# Minibinder variants against an MD-2-related lipid-recognition protein

The binder covered a largely nonpolar surface of strands and loops on the target, an MD-2-related lipid-recognition domain-containing protein from Myida. The starting design, a 90-residue helical minibinder, met this surface with its first two helices. All structures and binding outcomes here came from computation, not experiment.

Target sequence (possibly one domain of the protein): MYKNCGPDSIKYISMDPCEIEPCVFTKGENVSVTIDFTTNSTVTDVQAKVYGEVAGVFVPFALPNPDGCQGCDLTCPLGAGEQSYTNTFPVLAIYPEIKVVVKWELLDQDSNTLVCFEFPMQITESAGNIY

Starting binder: MSEFERRQWEILERSMKRFLYAFLIKTVRYAKKGDEEALEEAYQLMEVLEAFYKDEVKELRRVFEELVETRDEGLIEEIERALEELARKQ

Here is the predicted structure of the unmutated complex.
């Protein structure tokens, strides 16, 4: 389950690994995110910006790859139509073991919002990976 | 530490005063108004501060819990003075 914070462009979002909500992610693993969305004009560049929110305070999450046109299953330039974006983000050891709301934006070459959604996640130390 | 992890650490470090400011605001809101949502948020913010600062905020945690239990006006005034000081630095 997610909350839309941008245009009505999102068709489907999936995250892996996620069995039940809120998704529980372990430090040291990578989380894969797939965003199926539509565009209504030519898009030459796609930049991802991701934030974590705790109690109203937003902090940027640095993505290893913020360029949506490289290695994210998009073929830029994008024509109008259906698009499918895939990327990963690491769950760093420096993150606190708390619930955080993640906001994920995809922006075009003019910094217009193509996609914006928010989802809750729980970060854990490795309870599922220790043994 | 990788360059990616170093970048995230720097972002967190720059953000810590914002987390502290929010923590103090939520704490005062609970202590003065009984705002239970603010209390829950203050605990979340305290966890962020503890993850980053470790033992350096141990006393802050103790003071926070005393304030939650007592809602002492003297402690509220101390927190409000700290908020004013932080606001000037931003």

Each variant was built on the best design so far, called the current lead, and compared with it. Residues belong to the binder unless marked as the target's.

## 1. Ala22Arg + Val48Ile

The Ala22Arg + Val48Ile variant was predicted to bind far less strongly than the starting design, and it was dropped. Ala22 in helix 1 had grazed target Val57, while Val48 in helix 2 had rested against target Val54 and Ile98. The variant could not be placed reliably on the target. Both mutations added bulk, so crowding by either was possible.

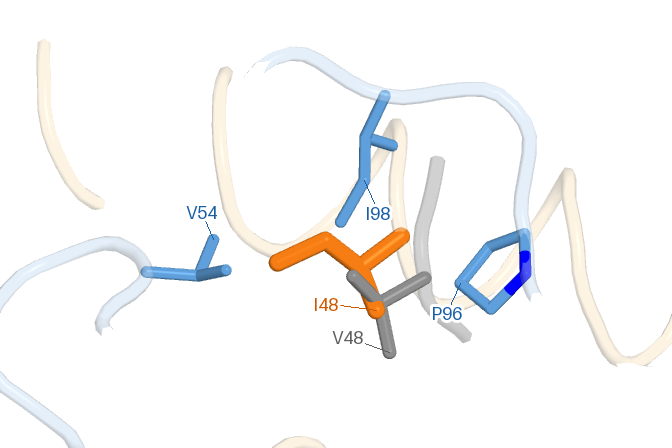
Val48Ile beside target Val54, Pro96 and Ile98, with the old side chain gray, the new one orange and target residues blue, as in all close-ups. Each close-up shows one of several predicted models, with close polar atoms joined by dashes; the description keeps to bonds found in a majority of the models.

## 2. Phe4Leu + Gln8Asn + Lys54Gly

Due to Phe4Leu + Gln8Asn + Lys54Gly, the predicted interaction was greatly reinforced, and this variant became the current lead. In helix 1, Leu4 kept target Pro64 and Leu92, gave up target Ala62 and Leu63, and reached target Pro90. The shorter Asn8 still hydrogen-bonded to the backbone of target Ala62 and lay against target Phe61 and Leu92, but lost the bond to target Pro60 and contact with target Ile94 and Tyr95. Binder position 54, in a loop, made no lasting contact either way.

Glu5 gained target Ile94 as Leu12 lost it, and Arg7 met target Ala62. Smaller side chains may have let the helix settle better, though no mutation could be credited separately here.

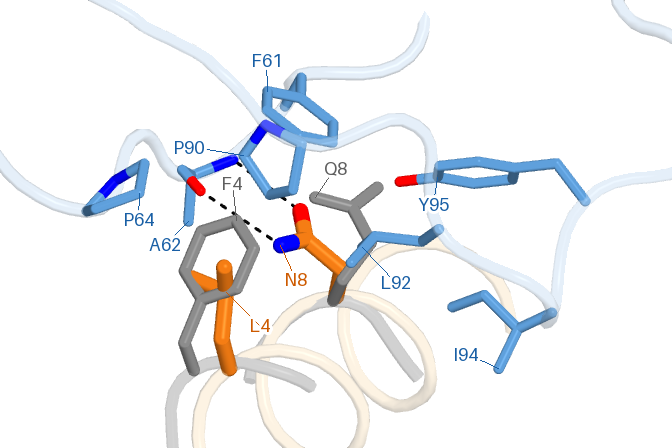
Gln8Asn and Phe4Leu among target Phe61, Ala62, Pro64, Pro90, Leu92, Ile94 and Tyr95.

## 3. Glu41Asp + Glu77Pro

Glu41Asp + Glu77Pro was evaluated for its effect on binding, and the prediction was neutral, so the lead stood. Asp41 in helix 2 touched target Ala55 as glutamate had, suggesting that the extra length was unnecessary. Position 77 in helix 4 stayed off the interface, and Arg7 lost target Ala62 at no apparent cost.

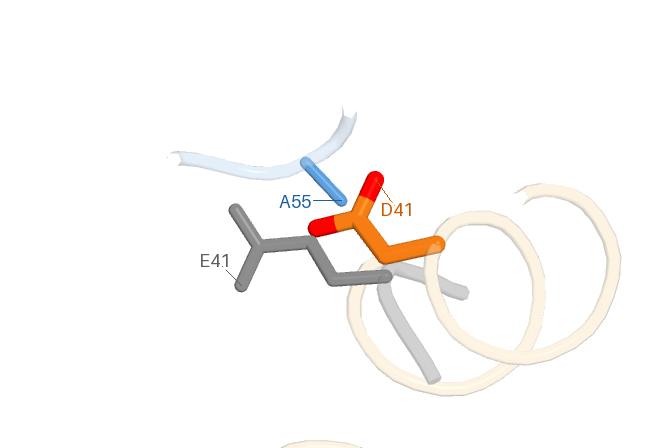
Glu41Asp next to target Ala55.

## 4. Asn8Pro + Lys26Leu + Val48Thr

With Asn8Pro + Lys26Leu + Val48Thr, predicted affinity fell far below the current lead's, and no dependable binding arrangement emerged. Proline cannot make the side-chain hydrogen bond that Asn8 offered to target Ala62, and it tends to bend helices. Lys26 had only brushed target Ala55. Thr48 introduced a hydroxyl where valine had lightly touched the nonpolar target Val54, Pro96 and Ile98. Proline was a plausible cause but was not isolated.

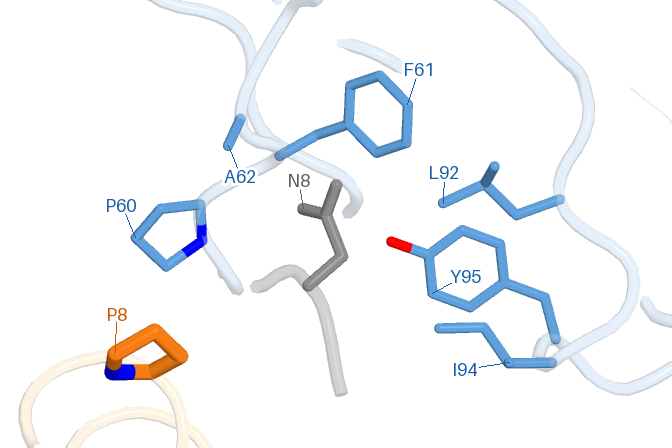
Asn8Pro laid onto the earlier design's pose, near target Pro60, Phe61, Ala62 and Leu92.

## 5. Asn8Gln + Glu13Arg + Val68Ala

The Asn8Gln + Glu13Arg + Val68Ala variant was predicted to bind less strongly and was not kept. Gln8 recovered its hydrogen bond to the backbone of target Pro60 and its contact with target Ile94 and Tyr95. Leu4 regained target Ala62, but Glu5 lost target Ile94 and Ser15 lost target Val59. Positions 13 and 68 made no sustained target contact, so the longer glutamine may have gained its reach at its neighbors' expense.

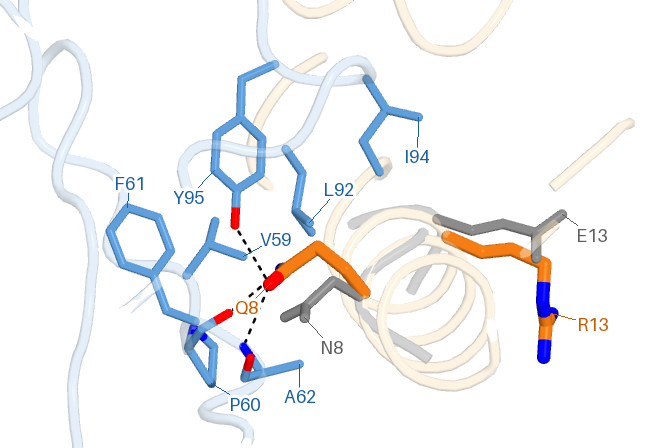
Asn8Gln and Glu13Arg, with target Val59, Pro60, Ala62, Ile94 and Tyr95.

## 6. Ile11Asn + Ser15Glu

Due to Ile11Asn + Ser15Glu, the modelled interaction was severely undermined, leaving the binder's position uncertain. Ile11 had covered target Pro60, and Ser15, one helical turn along, had sat against target Val59. An amide and a carboxylate are costly to strip of water, and probably suited this nonpolar strand poorly.

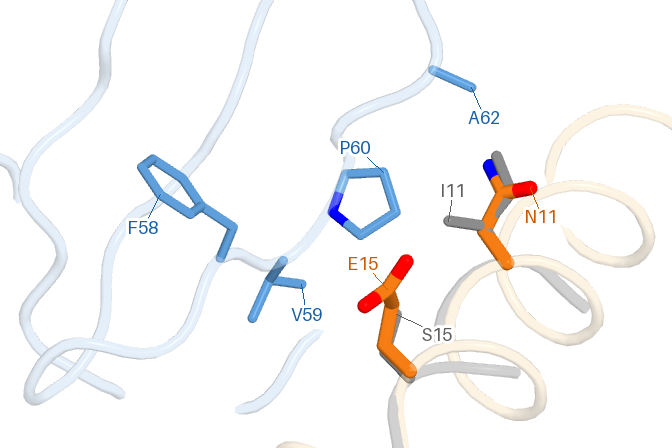
Ile11Asn and Ser15Glu facing target Phe58, Val59, Pro60 and Ala62.

## 7. Asn8Gln + Trp9Leu + Glu41Asp

For Asn8Gln + Trp9Leu + Glu41Asp, the computed effect on binding was unfavorable. Leu9 kept tryptophan's contact with target Ile94, and Asp41 stayed on target Ala55. Gln8 again reached further than asparagine and even hydrogen-bonded to target Tyr95. The contacts did not explain the decline, though glutamine was shared with variant 5.

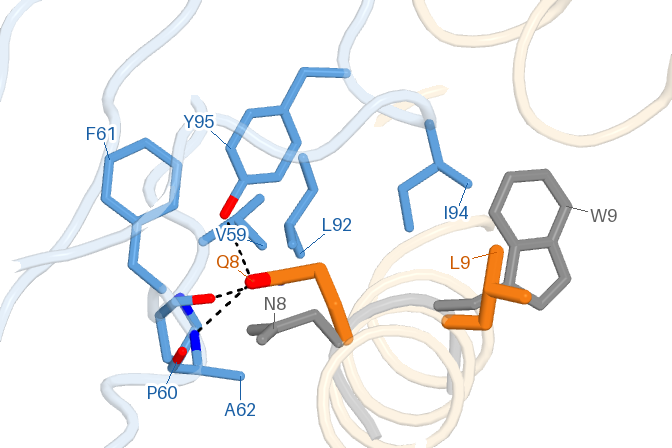
Asn8Gln and Trp9Leu near target Pro60, Ala62, Ile94 and Tyr95.

## 8. Glu5Trp + Gln44Leu + Glu47Val

Glu5Trp + Gln44Leu + Glu47Val lowered predicted affinity sharply, and the complex could not be modelled with confidence. Glu5 had lain against target Leu92 and Ile94. In helix 2, Gln44 had skimmed target Val54 and Ala55, and Glu47 had touched target Ile98. All the replacements were hydrophobic, like their surroundings, but a bulky indole or a branched valine may have fitted badly.

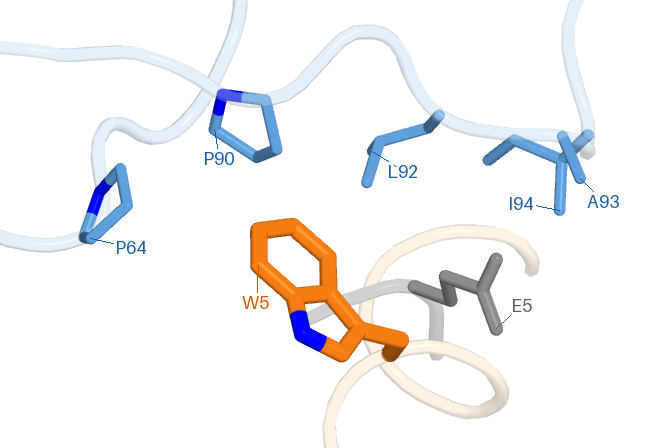
Glu5Trp laid onto the earlier design's pose, beside target Pro64, Pro90, Leu92, Ala93 and Ile94.

## 9. Arg18Lys + Gln44Ser

The Arg18Lys + Gln44Ser variant was expected to bind about as strongly as the current lead, which was retained. Lys18 kept arginine's contact with target Val57 but not its hydrogen bond to the backbone of target Phe58, so that bond appeared dispensable. Ser44 remained marginal, brushing target Val54 and Ile98.

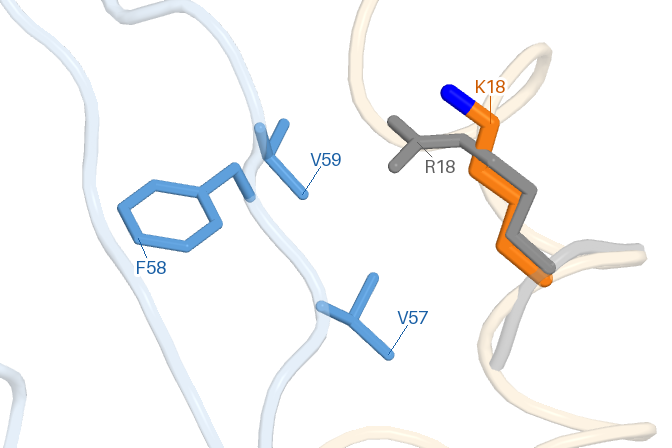
Arg18Lys alongside target Val57, Phe58 and Val59.

## 10. Asn8Gln + Gln44Ser

Due to Asn8Gln + Gln44Ser, the predicted interaction was weakened. Gln8 again bonded to the backbone of target Pro60 and Ala62, while Leu4 gained target Ala62 and Arg7 lost it. Ser44 made the same faint contacts as in neutral variant 9. That pointed to glutamine as the liability, despite its wider contacts.

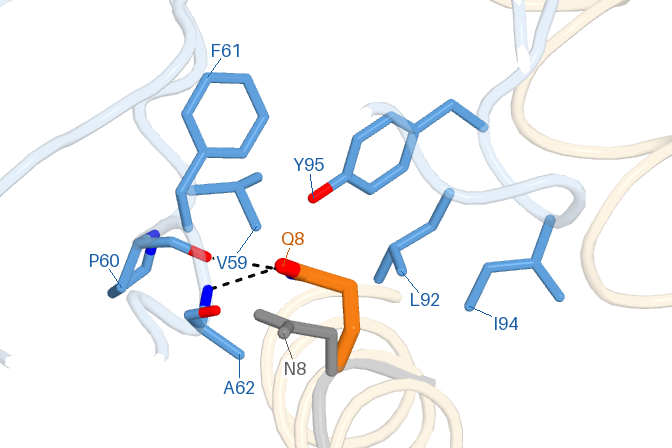
Asn8Gln amid target Pro60, Phe61, Ala62, Leu92, Ile94 and Tyr95.

## 11. Asn8Gln + Ile11Asn

Asn8Gln + Ile11Asn was assessed for binding, and the computed call was unfavorable. Asn11 stayed on target Pro60 and hydrogen-bonded to its backbone, as did Gln8, while Arg7 bonded to the backbone of target Leu63. However, Glu5 and Trp9 lost target Ile94, and Arg18 no longer lay against target Val57. The new polar bonds apparently did not repay the lost nonpolar contact.

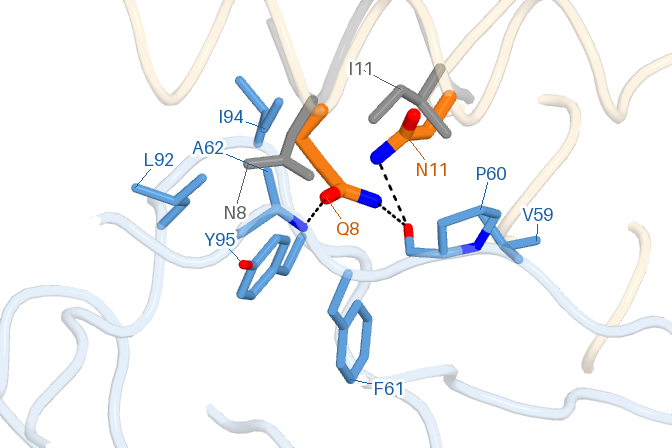
Asn8Gln and Ile11Asn with target Val59, Pro60, Ala62 and Ile94.

## 12. Gln44Pro + Glu47Lys

With Gln44Pro + Glu47Lys, predicted affinity increased, and the variant became the current lead. Pro44 turned a glancing contact with target Val54 into a firm one. Lys47 kept target Ile98, added target Pro96 and hydrogen-bonded to the backbone of target Glu97. Lysine's long aliphatic stem probably suited the nonpolar residues, and its positive charge may have suited the acidic target Glu97, though no salt bridge was seen. The gain could be assigned only to the pair.

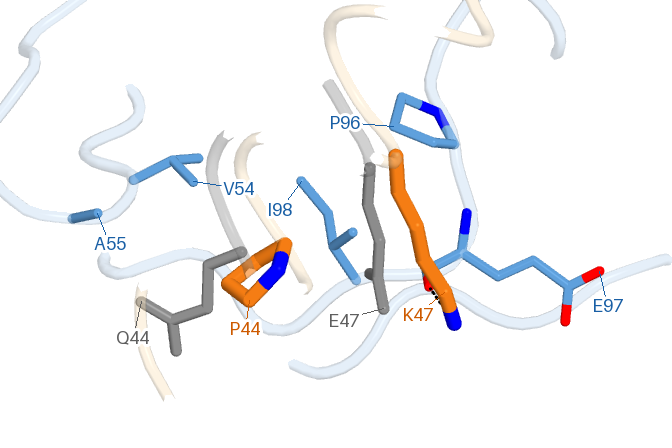
Glu47Lys and Gln44Pro beside target Val54, Ala55, Pro96, Glu97 and Ile98.

## 13. Phe19Tyr + Leu45Phe + Lys47Thr

The Phe19Tyr + Leu45Phe + Lys47Thr variant was predicted to bind much less strongly, and no reliable placement was found. Phe19 had covered target Val57 and Val59, which offer no side-chain partner for a tyrosine hydroxyl. Phe45 added bulk where leucine had met target Ala55. Threonine was probably too short to repeat the bond from Lys47 to target Glu97. Any of these could have contributed.

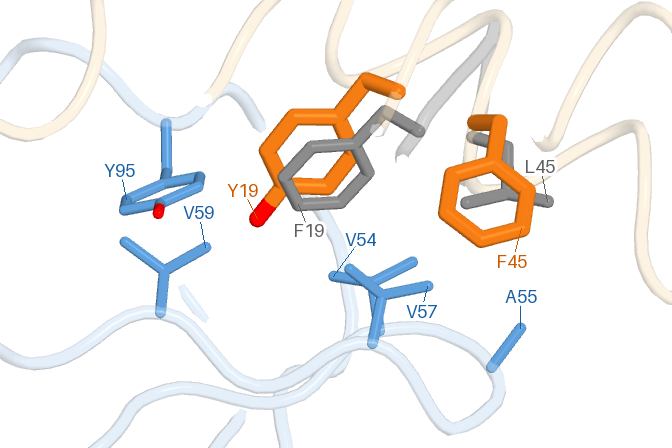
Phe19Tyr and Leu45Phe near target Val54, Ala55, Val57, Val59 and Tyr95.

## 14. Ile11Asn + Ser15Glu + Ala82Leu

Due to Ile11Asn + Ser15Glu + Ala82Leu, the modelled interaction was badly undermined, again without a trustworthy pose. Ala82 in helix 4 had been off the interface. The result echoed variant 6, implicating the amide and carboxylate introduced opposite target Pro60 and Val59.

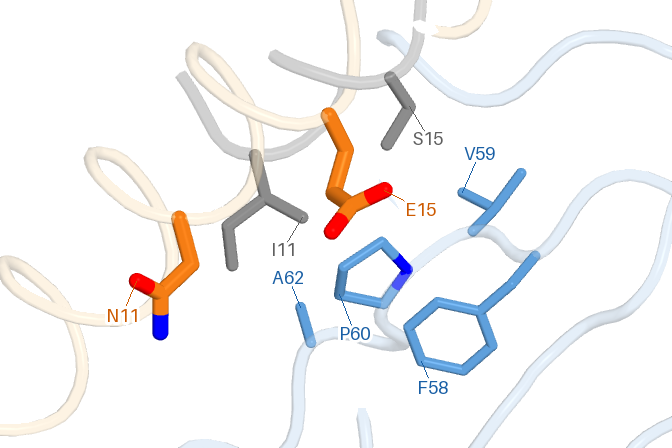
Ile11Asn and Ser15Glu opposite target Phe58, Val59, Pro60 and Ala62.

## 15. Asn8Gln + Ser15Glu

For Asn8Gln + Ser15Glu, the binding prediction was strongly unfavorable. Gln8 made its familiar backbone bonds and another to target Tyr95, and Glu15 still touched target Val59. The drop exceeded those of the other Asn8Gln variants, suggesting an added penalty for holding a charge against valine.

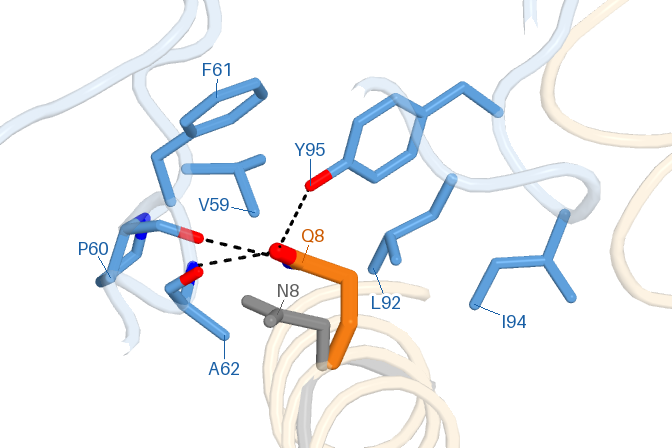
Asn8Gln with target Val59, Pro60, Phe61, Ala62, Ile94 and Tyr95.

## 16. Ile11Asn + Glu41Asp

Ile11Asn + Glu41Asp left predicted affinity far below the current lead's, with the binding mode unresolved. Asp41 had been tolerated beside target Ala55 in variant 3, so losing isoleucine's cover of target Pro60 was the likelier cause. Asn11 had held a pose only alongside Gln8, and that variant had also declined.

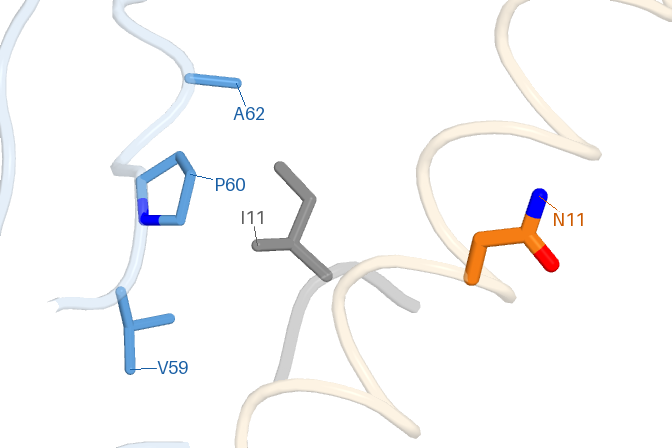
Ile11Asn laid onto the earlier design's pose, by target Val59, Pro60 and Ala62.

## 17. Arg7Glu + Phe19Leu + Ala51Leu

The Arg7Glu + Phe19Leu + Ala51Leu variant was expected to bind far less strongly. Glu7 lay against target Ala62, which arginine had only grazed, and Asn8 lost target Phe61. Leu19 kept target Val57 and Val59, and Leu51 in helix 2 kept target Pro96. These modest shifts did not explain so large a drop, though the reversed charge at 7 or added bulk at 51 might have mattered.

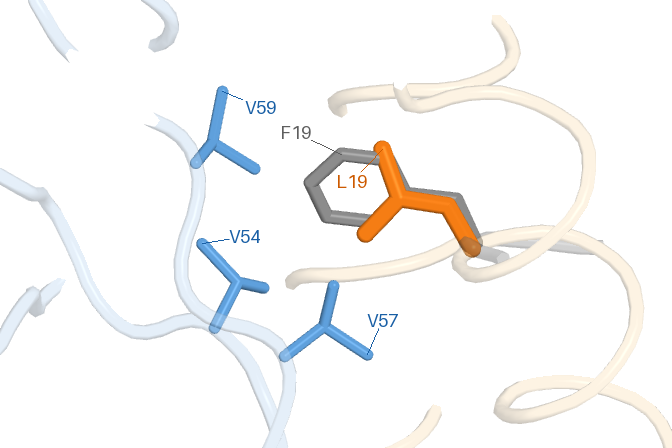
Phe19Leu facing target Val54, Val57 and Val59.

## 18. Phe19Leu + Glu66Arg

With Phe19Leu + Glu66Arg, the predicted interaction was essentially undisturbed, and the lead stood. Leu19 again covered target Val57 and Val59, Lys26 gained target Ala55, and position 66 in helix 3 stayed off the interface. An aromatic ring thus seemed unnecessary at 19, shifting suspicion in variant 17 toward Arg7Glu or Ala51Leu.

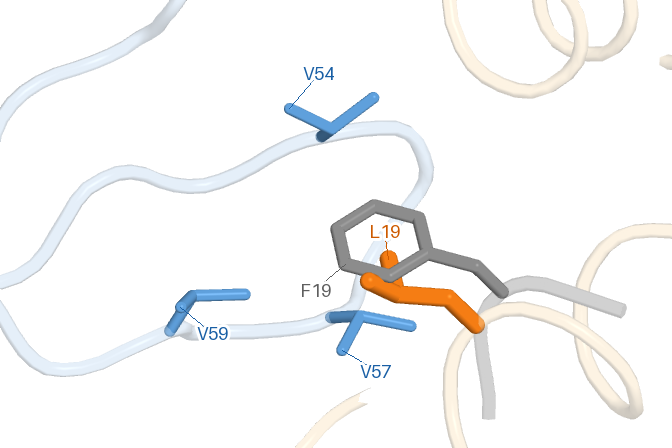
Phe19Leu against target Val54, Val57 and Val59.

## The final design

Variant 12 was the best overall, carrying Phe4Leu + Gln8Asn + Gln44Pro + Glu47Lys + Lys54Gly. Its interface was modelled with confidence, and its predicted binding was far better than the starting design's.

Final binder: MSELERRNWEILERSMKRFLYAFLIKTVRYAKKGDEEALEEAYPLMKVLEAFYGDEVKELRRVFEELVETRDEGLIEEIERALEELARKQ

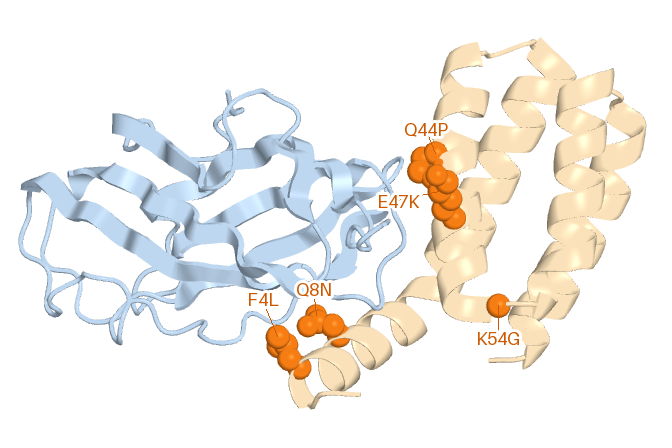
The whole final complex, with the target pale blue, the binder pale orange and side chains that differ from the start as orange spheres.

## What the target wants from a binder

Along helix 1, the predictions favored close nonpolar fit over additional hydrogen bonds. They preferred asparagine to glutamine at 8, bonded to the backbone of target Ala62, with Leu4, Glu5 and Trp9 covering target Pro64, Pro90, Leu92 and Ile94. The target's Val57 to Pro60 strand was best matched by hydrophobic Ile11, small uncharged Ser15, and phenylalanine or leucine at 19. Arginine or lysine served at 18.

On helix 2, they favored Pro44 against target Val54 together with Lys47 reaching target Pro96, Glu97 and Ile98. Either acidic residue served at 41. Leu45, Val48 and Ala51 were best left alone, although they were changed only in combinations.

The predictions argued most consistently against glutamine at 8, asparagine at 11 and glutamate at 15. Proline at 8, tryptophan at 5, glutamate at 7, tyrosine at 19 and short branched residues at 47 were also suspect, but each appeared only alongside other mutations that could have caused the loss.